# Minibinder edits against a cupin barrel protein

The target was the Cupin 2 conserved barrel domain protein from Caldicellulosiruptor.

Target sequence: MPKRNIKEEPVMFGDPGFSSWGIAYYKKGQKNIVERHTHDCDEYYFVLEGKLKVTSEDKEYILEKGDMLWTKMGDFHEIVEALEDTTMFWLEGPLMGKRRKGHQYEL

Starting binder, 64 residues: RGYADLMLELIQNFLNGISEEEFRKQLKELMKEMVKETGISKEEAAQIAKIMLRSYRKWRRENQ

Backbone model:
Amino acid sequence: MPKRNIKEEPVMFGDPGFSSWGIAYYKKGQKNIVERHTHDCDEYYFVLEGKLKVTSEDKEYILEKGDMLWTKMGDFHEIVEALEDTTMFWLEGPLMGKRRKGHQYEL
Amino acid sequence: RGYADLMLELIQNFLNGISEEEFRKQLKELMKEMVKETGISKEEAAQIAKIMLRSYRKWRRENQ
């Protein structure tokens, strides 16, 4: 029976109006992965494998296996570069119950 | 063995047809370790678990 591999079959779950989560995979050396933006909800990044450079509120973080970043609603954040092949679990929660507009950018 | 390994296993098992009873067990263990290792609150963990369980049920219905 064939096994599925989360790195080959990334998935996203949830409803656009409430909450969503998924698995993202980034190749070593990939840059400017997600530009600086904000959300109308909280978001969590959990790095499951690899090493990822991110910013939150203009502070840089290097996330490695096991590290978590919590970006609160309204915080500007960015995924800058995958320093290794990286697998990341992400989740956007309806912690505030508000409508979700997705990525929101500075003017 | 940390929560990151448990998460990878849970999601991999999810995609390969784990039963709901086993999914709930692994999810509960995962949430316990996430609270311990990342410092998210128990309330945050409960919300994450609720979202993932809802997603699991929807996925199983749509992919049977």

Every structure here was computed, and every binding outcome is a prediction from those models rather than a measurement.

## K58D

The binder's Lys58, in helix 3, only grazed target Gly14. Mutant K58D preserved predicted binding and was not adopted. Asp58 made no lasting contact, suggesting that this peripheral position did not need a positive charge.

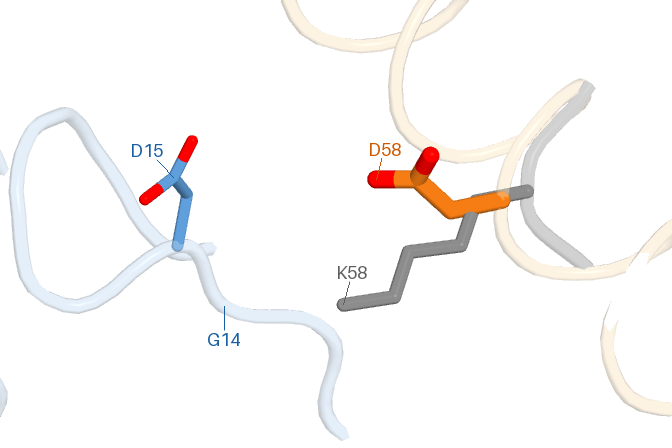
K58D beside target Gly14 and Asp15, with the old side chain gray, the new one orange and target residues blue. The close-ups each come from a single predicted structure, whose polar contacts are dashed; the description keeps to bonds found in a majority of the models.

## I51R

Ile51, in the binder's third helix, rested against target Ser19. The I51R variant was predicted to reduce affinity. Arg51 kept Ser19, reached target Leu91 and hydrogen-bonded to the Glu92 backbone, while binder Gln12 lost its bond to target Ile6. The new bond may not have repaid the cost of confining a flexible, charged side chain.

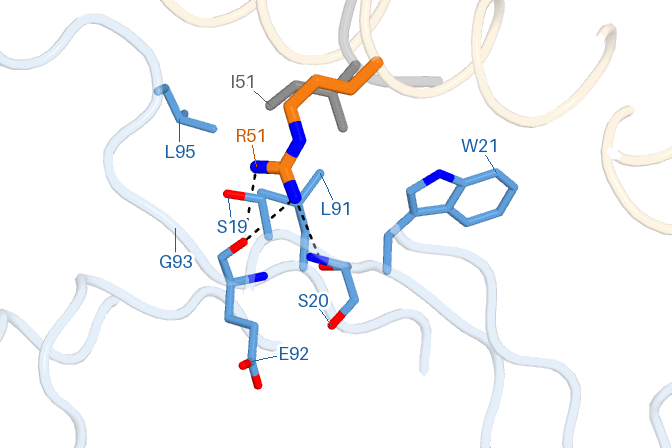
I51R with target Ser19, Leu91 and Glu92.

## M52E + K58L

In helix 3, binder Met52 lay against target Trp21 and Phe89, and Lys58 brushed Gly14. Against the working design, the predicted effect was a large reduction in binding. The mutant could not be placed reliably on the target. Burying a carboxylate among aromatic rings was the likeliest cause, although neither swap was tested alone.

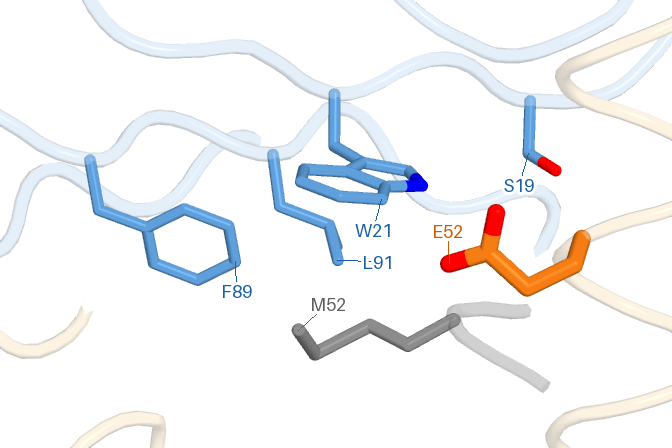
M52E, laid onto the earlier design's pose, near target Trp21 and Phe89.

## K58H

This swap again replaced binder Lys58, at the edge of target Gly14. K58H was predicted to be unfavorable for binding. His58 met target Pro16, and other contacts shifted both ways, with binder Leu8 leaving target Glu49 and binder Thr38 leaving Phe46. Since aspartate had been tolerated, losing the lysine seemed an unlikely cause, and the contacts offered no clear alternative.

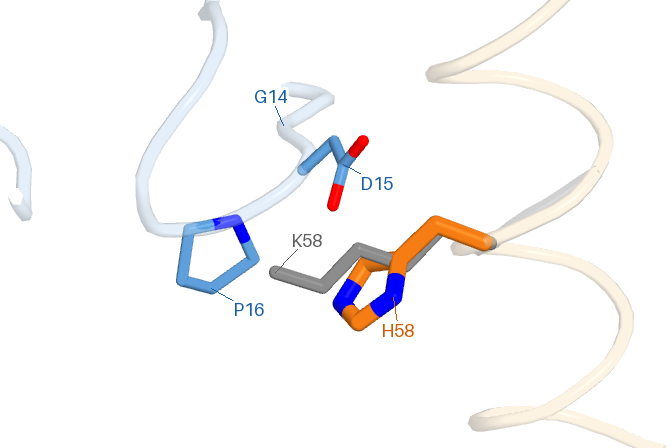
K58H near target Gly14, Asp15 and Pro16, with the old binder laid onto the new pose.

## I51F + R54Q

Binder Ile51 touched target Ser19, and Arg54, a turn further along helix 3, skimmed Phe18. This mutant left predicted binding about the same and was set aside. Phe51 kept Ser19 and added target Trp21, whereas Gln54 had no stable partner. Position 51 apparently had room for a larger hydrophobic group, though the swaps could have offset each other.

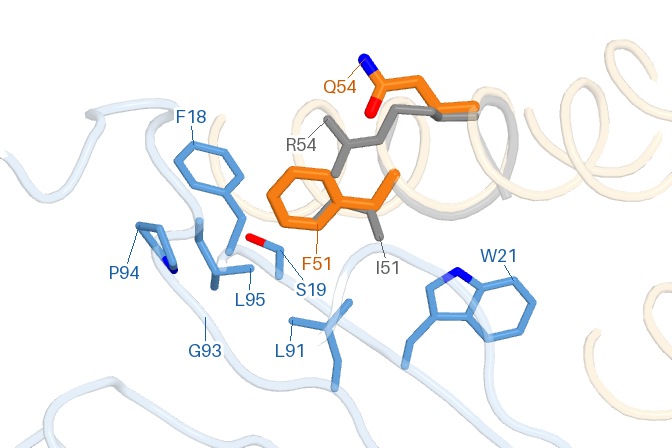
I51F + R54Q with target Phe18, Ser19 and Trp21.

## Q12H

Gln12, in the binder's first helix, hydrogen-bonded to the backbone of target Arg4 and Ile6. The Q12H variant was affinity-neutral in the model and was not kept. His12 gave up those bonds and barely reached Arg4. They were probably worth little, as often happens where water can take over.

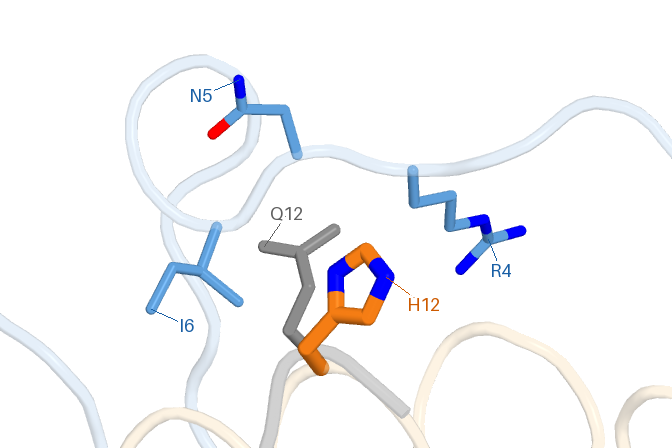
Q12H beside target Arg4, Asn5 and Ile6.

## I11H

Binder Ile11, in helix 1, sat among target Ile6, Trp21 and Ile23. Judged against the working design, the computed effect on binding was a reduction. His11 kept the same neighbors, while binder Asn16 lost its backbone bond to target Arg4. A polar ring likely suited this greasy pocket less well than isoleucine.

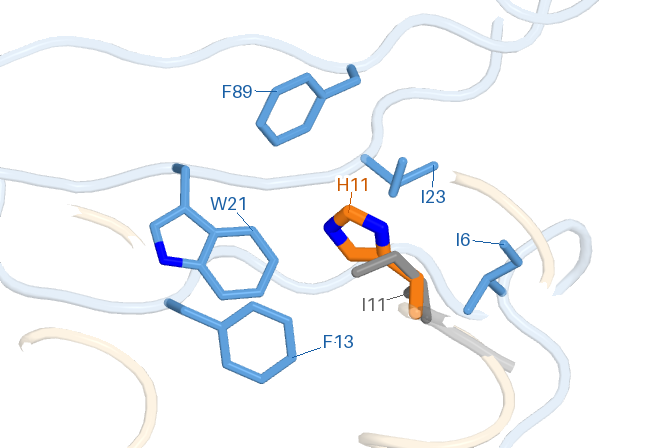
I11H among target Ile6, Trp21 and Ile23.

## A4T + W59F

Binder Ala4, in helix 1, touched target Leu48 and Lys65, and Trp59, in helix 3, leaned on Phe13. A4T + W59F was predicted to favor binding and became the working design.

Both new residues kept their predecessors' partners. Elsewhere, binder Ile48 gained target Tyr44 and Phe46, and binder Glu44 gained Trp70, although the salt bridge from binder Asp5 to target Lys65 disappeared. Helix 3 may have seated better, but neither swap could be credited individually.

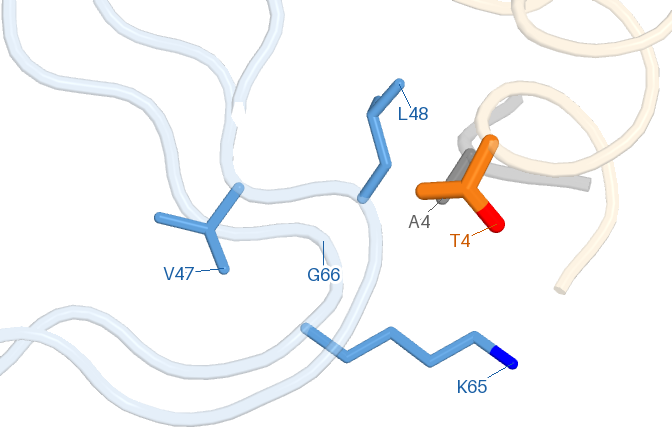
A4T with target Leu48 and Lys65.

## F14A + R54K

Binder Phe14, in helix 1, contacted target Phe13 and Trp21. Arg54 now formed a salt bridge with target Asp15 and lay against Phe18. The mutant showed diminished predicted binding. Ala14 retained only Phe13, and Lys54 held neither of arginine's partners. Removing an aromatic ring or losing the salt bridge could each have been responsible.

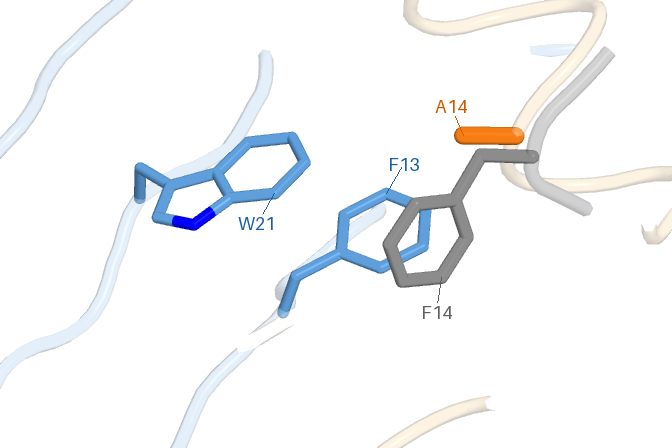
F14A beside target Phe13 and Trp21.

## I51Q + R54K

Binder Ile51 now packed against target Phe18, Ser19 and Leu91, next to Arg54 on Asp15 and Phe18. This variant was expected to lower affinity. Gln51 kept only Ser19, Lys54 again disengaged, and binder Ile48 lost target Tyr44 and Phe46. A polar amide plausibly fitted the nonpolar patch poorly, but its effect could not be separated from the lysine's.

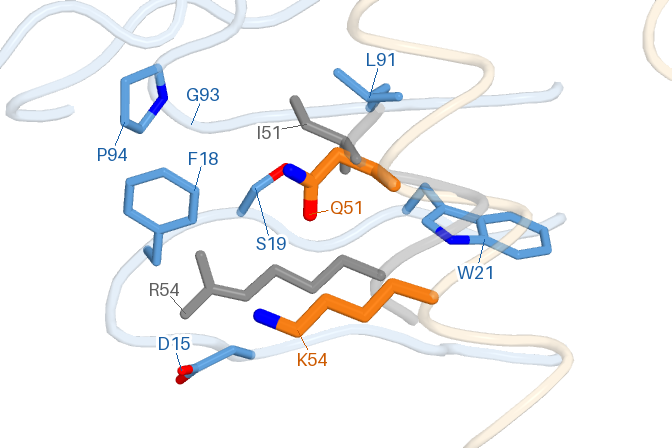
I51Q + R54K with target Asp15, Phe18, Ser19 and Leu91.

## I40V

Ile40, in the loop before the binder's third helix, made slight contact with target Met68. The predicted effect relative to the working design was neutral, so isoleucine stayed. Val40 packed against Met68, suggesting that either branched hydrophobic residue served here.

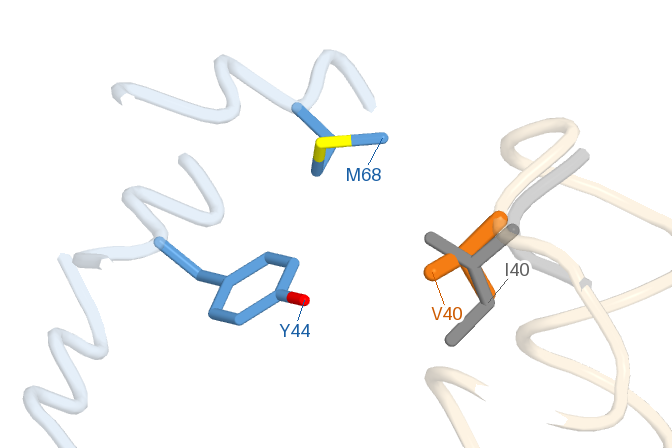
I40V near target Tyr44 and Met68.

## E44P

Binder Glu44, early in helix 3, lay against target Trp70. E44P was favorable for predicted binding and was carried forward on top of A4T + W59F.

Pro44 contacted both Tyr44 and Trp70 of the target. Binder Met7 also gained target Phe46 as binder Thr38 lost it, and binder Met52 gained Leu91. Proline is well tolerated near the start of a helix, and its rigid, nonpolar ring probably suited these aromatic faces better than a carboxylate.

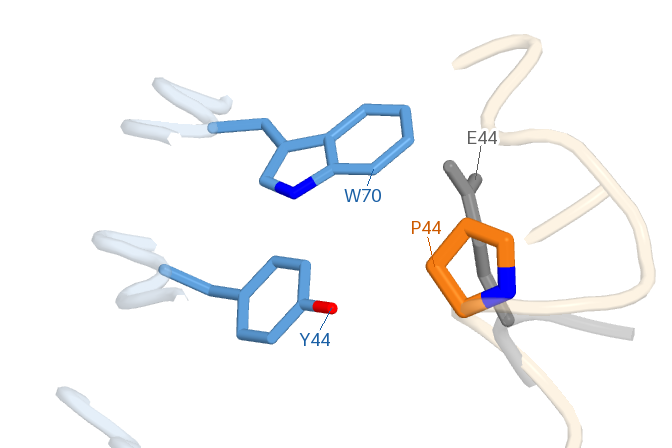
E44P with target Tyr44 and Trp70.

## I51R with Pro44 in place

In the updated working design, binder Ile51 touched target Phe18, Ser19, Leu91 and Gly93. Mutant I51R diminished predicted binding, as it had before. Arg51 bonded to the backbone of target Glu92 and Gly93 but left Phe18, and binder Pro44 lost target Trp70. Added hydrogen bonds again seemed a poor trade for hydrophobic fit.

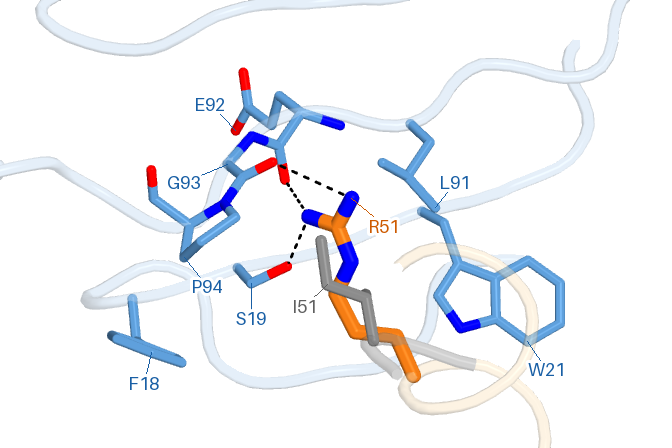
I51R with target Phe18, Leu91, Glu92 and Gly93.

## T4S + Q12T

In helix 1, binder Thr4 touched target Leu48, while Gln12 rested on Ile6 and bonded to the Arg4 and Ile6 backbone. The variant was modelled as affinity-reducing. Ser4 kept Leu48, but Thr12 scarcely reached its partners, and binder Met7 and Met52 lost target Phe46 and Leu91, respectively. Because Q12H had shed the same bonds harmlessly, looser packing seemed the better explanation, with neither swap isolated.

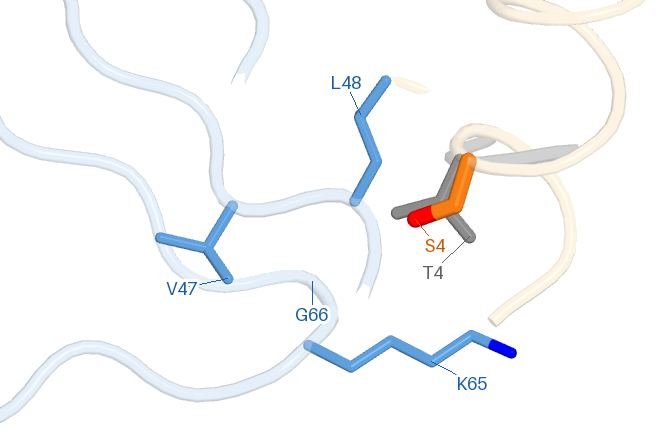
T4S beside target Leu48 and Lys65.

## I11M + R54K

Binder Ile11 was now enclosed by target Ile6, Trp21, Ile23 and Phe89, and Arg54 still engaged Asp15 and Phe18. Compared with the working design, the predicted effect was weaker binding. Met11 exchanged Phe89 for Phe13, and Lys54 kept the salt bridge but lost Phe18. Pocket shape may have mattered, yet every mutant containing R54K had fared worse, so methionine could not be singled out.

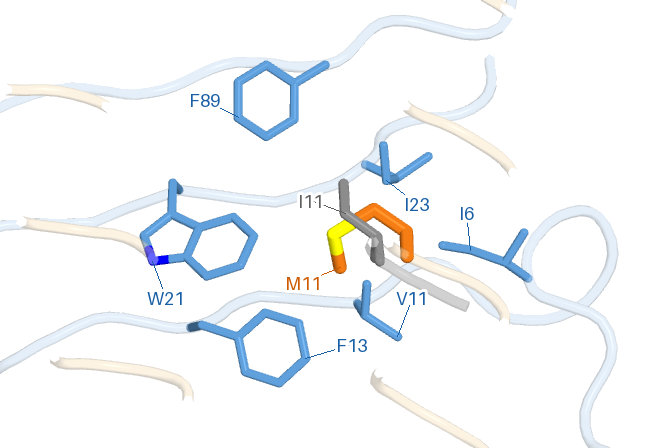
I11M among target Ile6, Phe13, Trp21, Ile23 and Phe89.

## I11N

This swap changed only binder Ile11, in its pocket of target Ile6, Trp21, Ile23 and Phe89. I11N was predicted to be strongly unfavorable for binding. Asn11 retained just Ile23. Together with the histidine result, this suggested that the pocket needed nonpolar bulk.

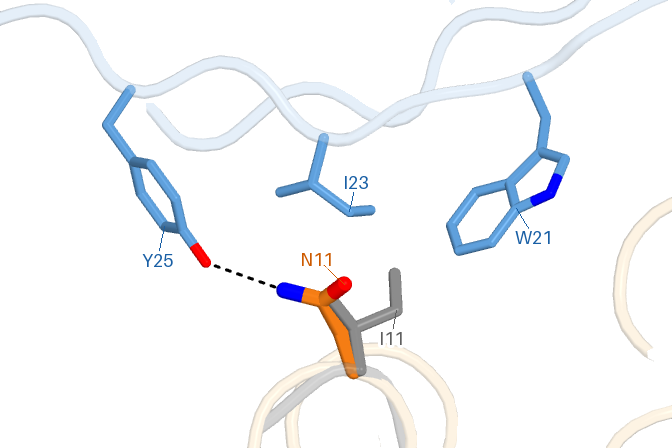
I11N near target Trp21, Ile23 and Tyr25, with the old binder laid onto the new pose.

## M52V

Binder Met52 spanned target Trp21, Phe89 and Leu91. Mutant M52V roughly preserved predicted binding and was not adopted. Val52 reached only Trp21, while binder Leu15 gained target Arg4 and binder Thr38 regained Phe46. Staying nonpolar may have mattered more here than length.

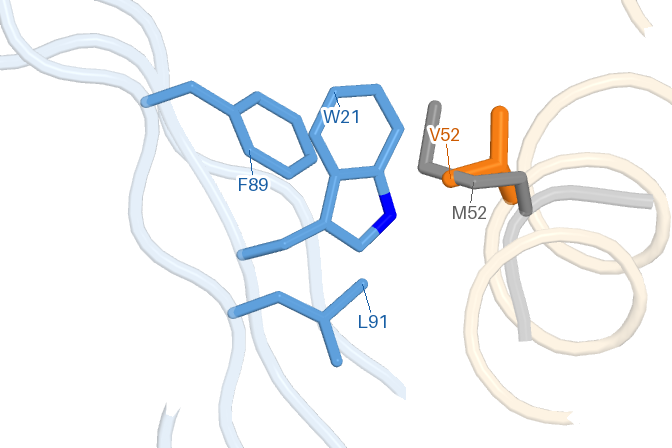
M52V with target Trp21, Phe89 and Leu91.

## The resulting design

The best design carried A4T + E44P + W59F. It was predicted to bind far better than the start, with a confidently modelled interface.

Final sequence: RGYTDLMLELIQNFLNGISEEEFRKQLKELMKEMVKETGISKEPAAQIAKIMLRSYRKFRRENQ

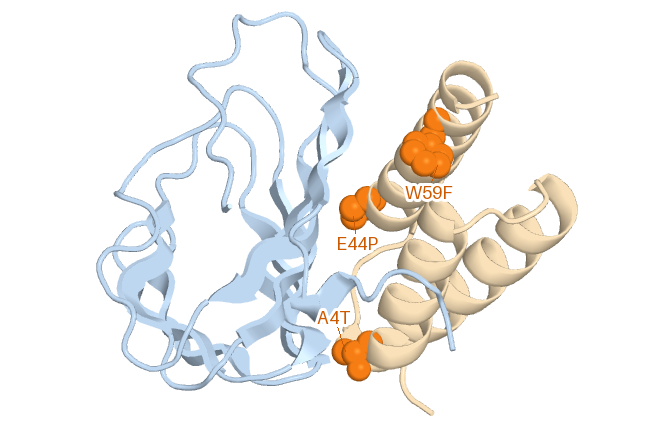
The final complex, target pale blue and binder pale orange, with side chains that differ from the start as orange spheres.

## What this target wants

The predictions favored hydrophobic cover of the target's strands by binder helices 1 and 3. The clearest preferences were for isoleucine at binder position 11, against target Ile6, Trp21, Ile23 and Phe89, and a hydrophobic residue at 51, against Phe18 and Leu91. Proline was favored at 44, against target Tyr44 and Trp70, and Thr4 with Phe59 helped as a pair. Methionine or valine served at 52. Binder Phe14 and Arg54 looked worth keeping, though neither was changed alone.

Binder Tyr3, Met7, Met34 and Ile48 covered target Phe46, and binder Ser55 hydrogen-bonded to Trp21, but none was varied. Binder positions 12, 40 and 58 each accepted a swap without predicted gain.

The models argued against polar residues at binder position 11, arginine at 51, histidine at 58 and, less certainly, glutamate at 52. Throughout, nonpolar fit appeared to count for more than extra hydrogen bonds.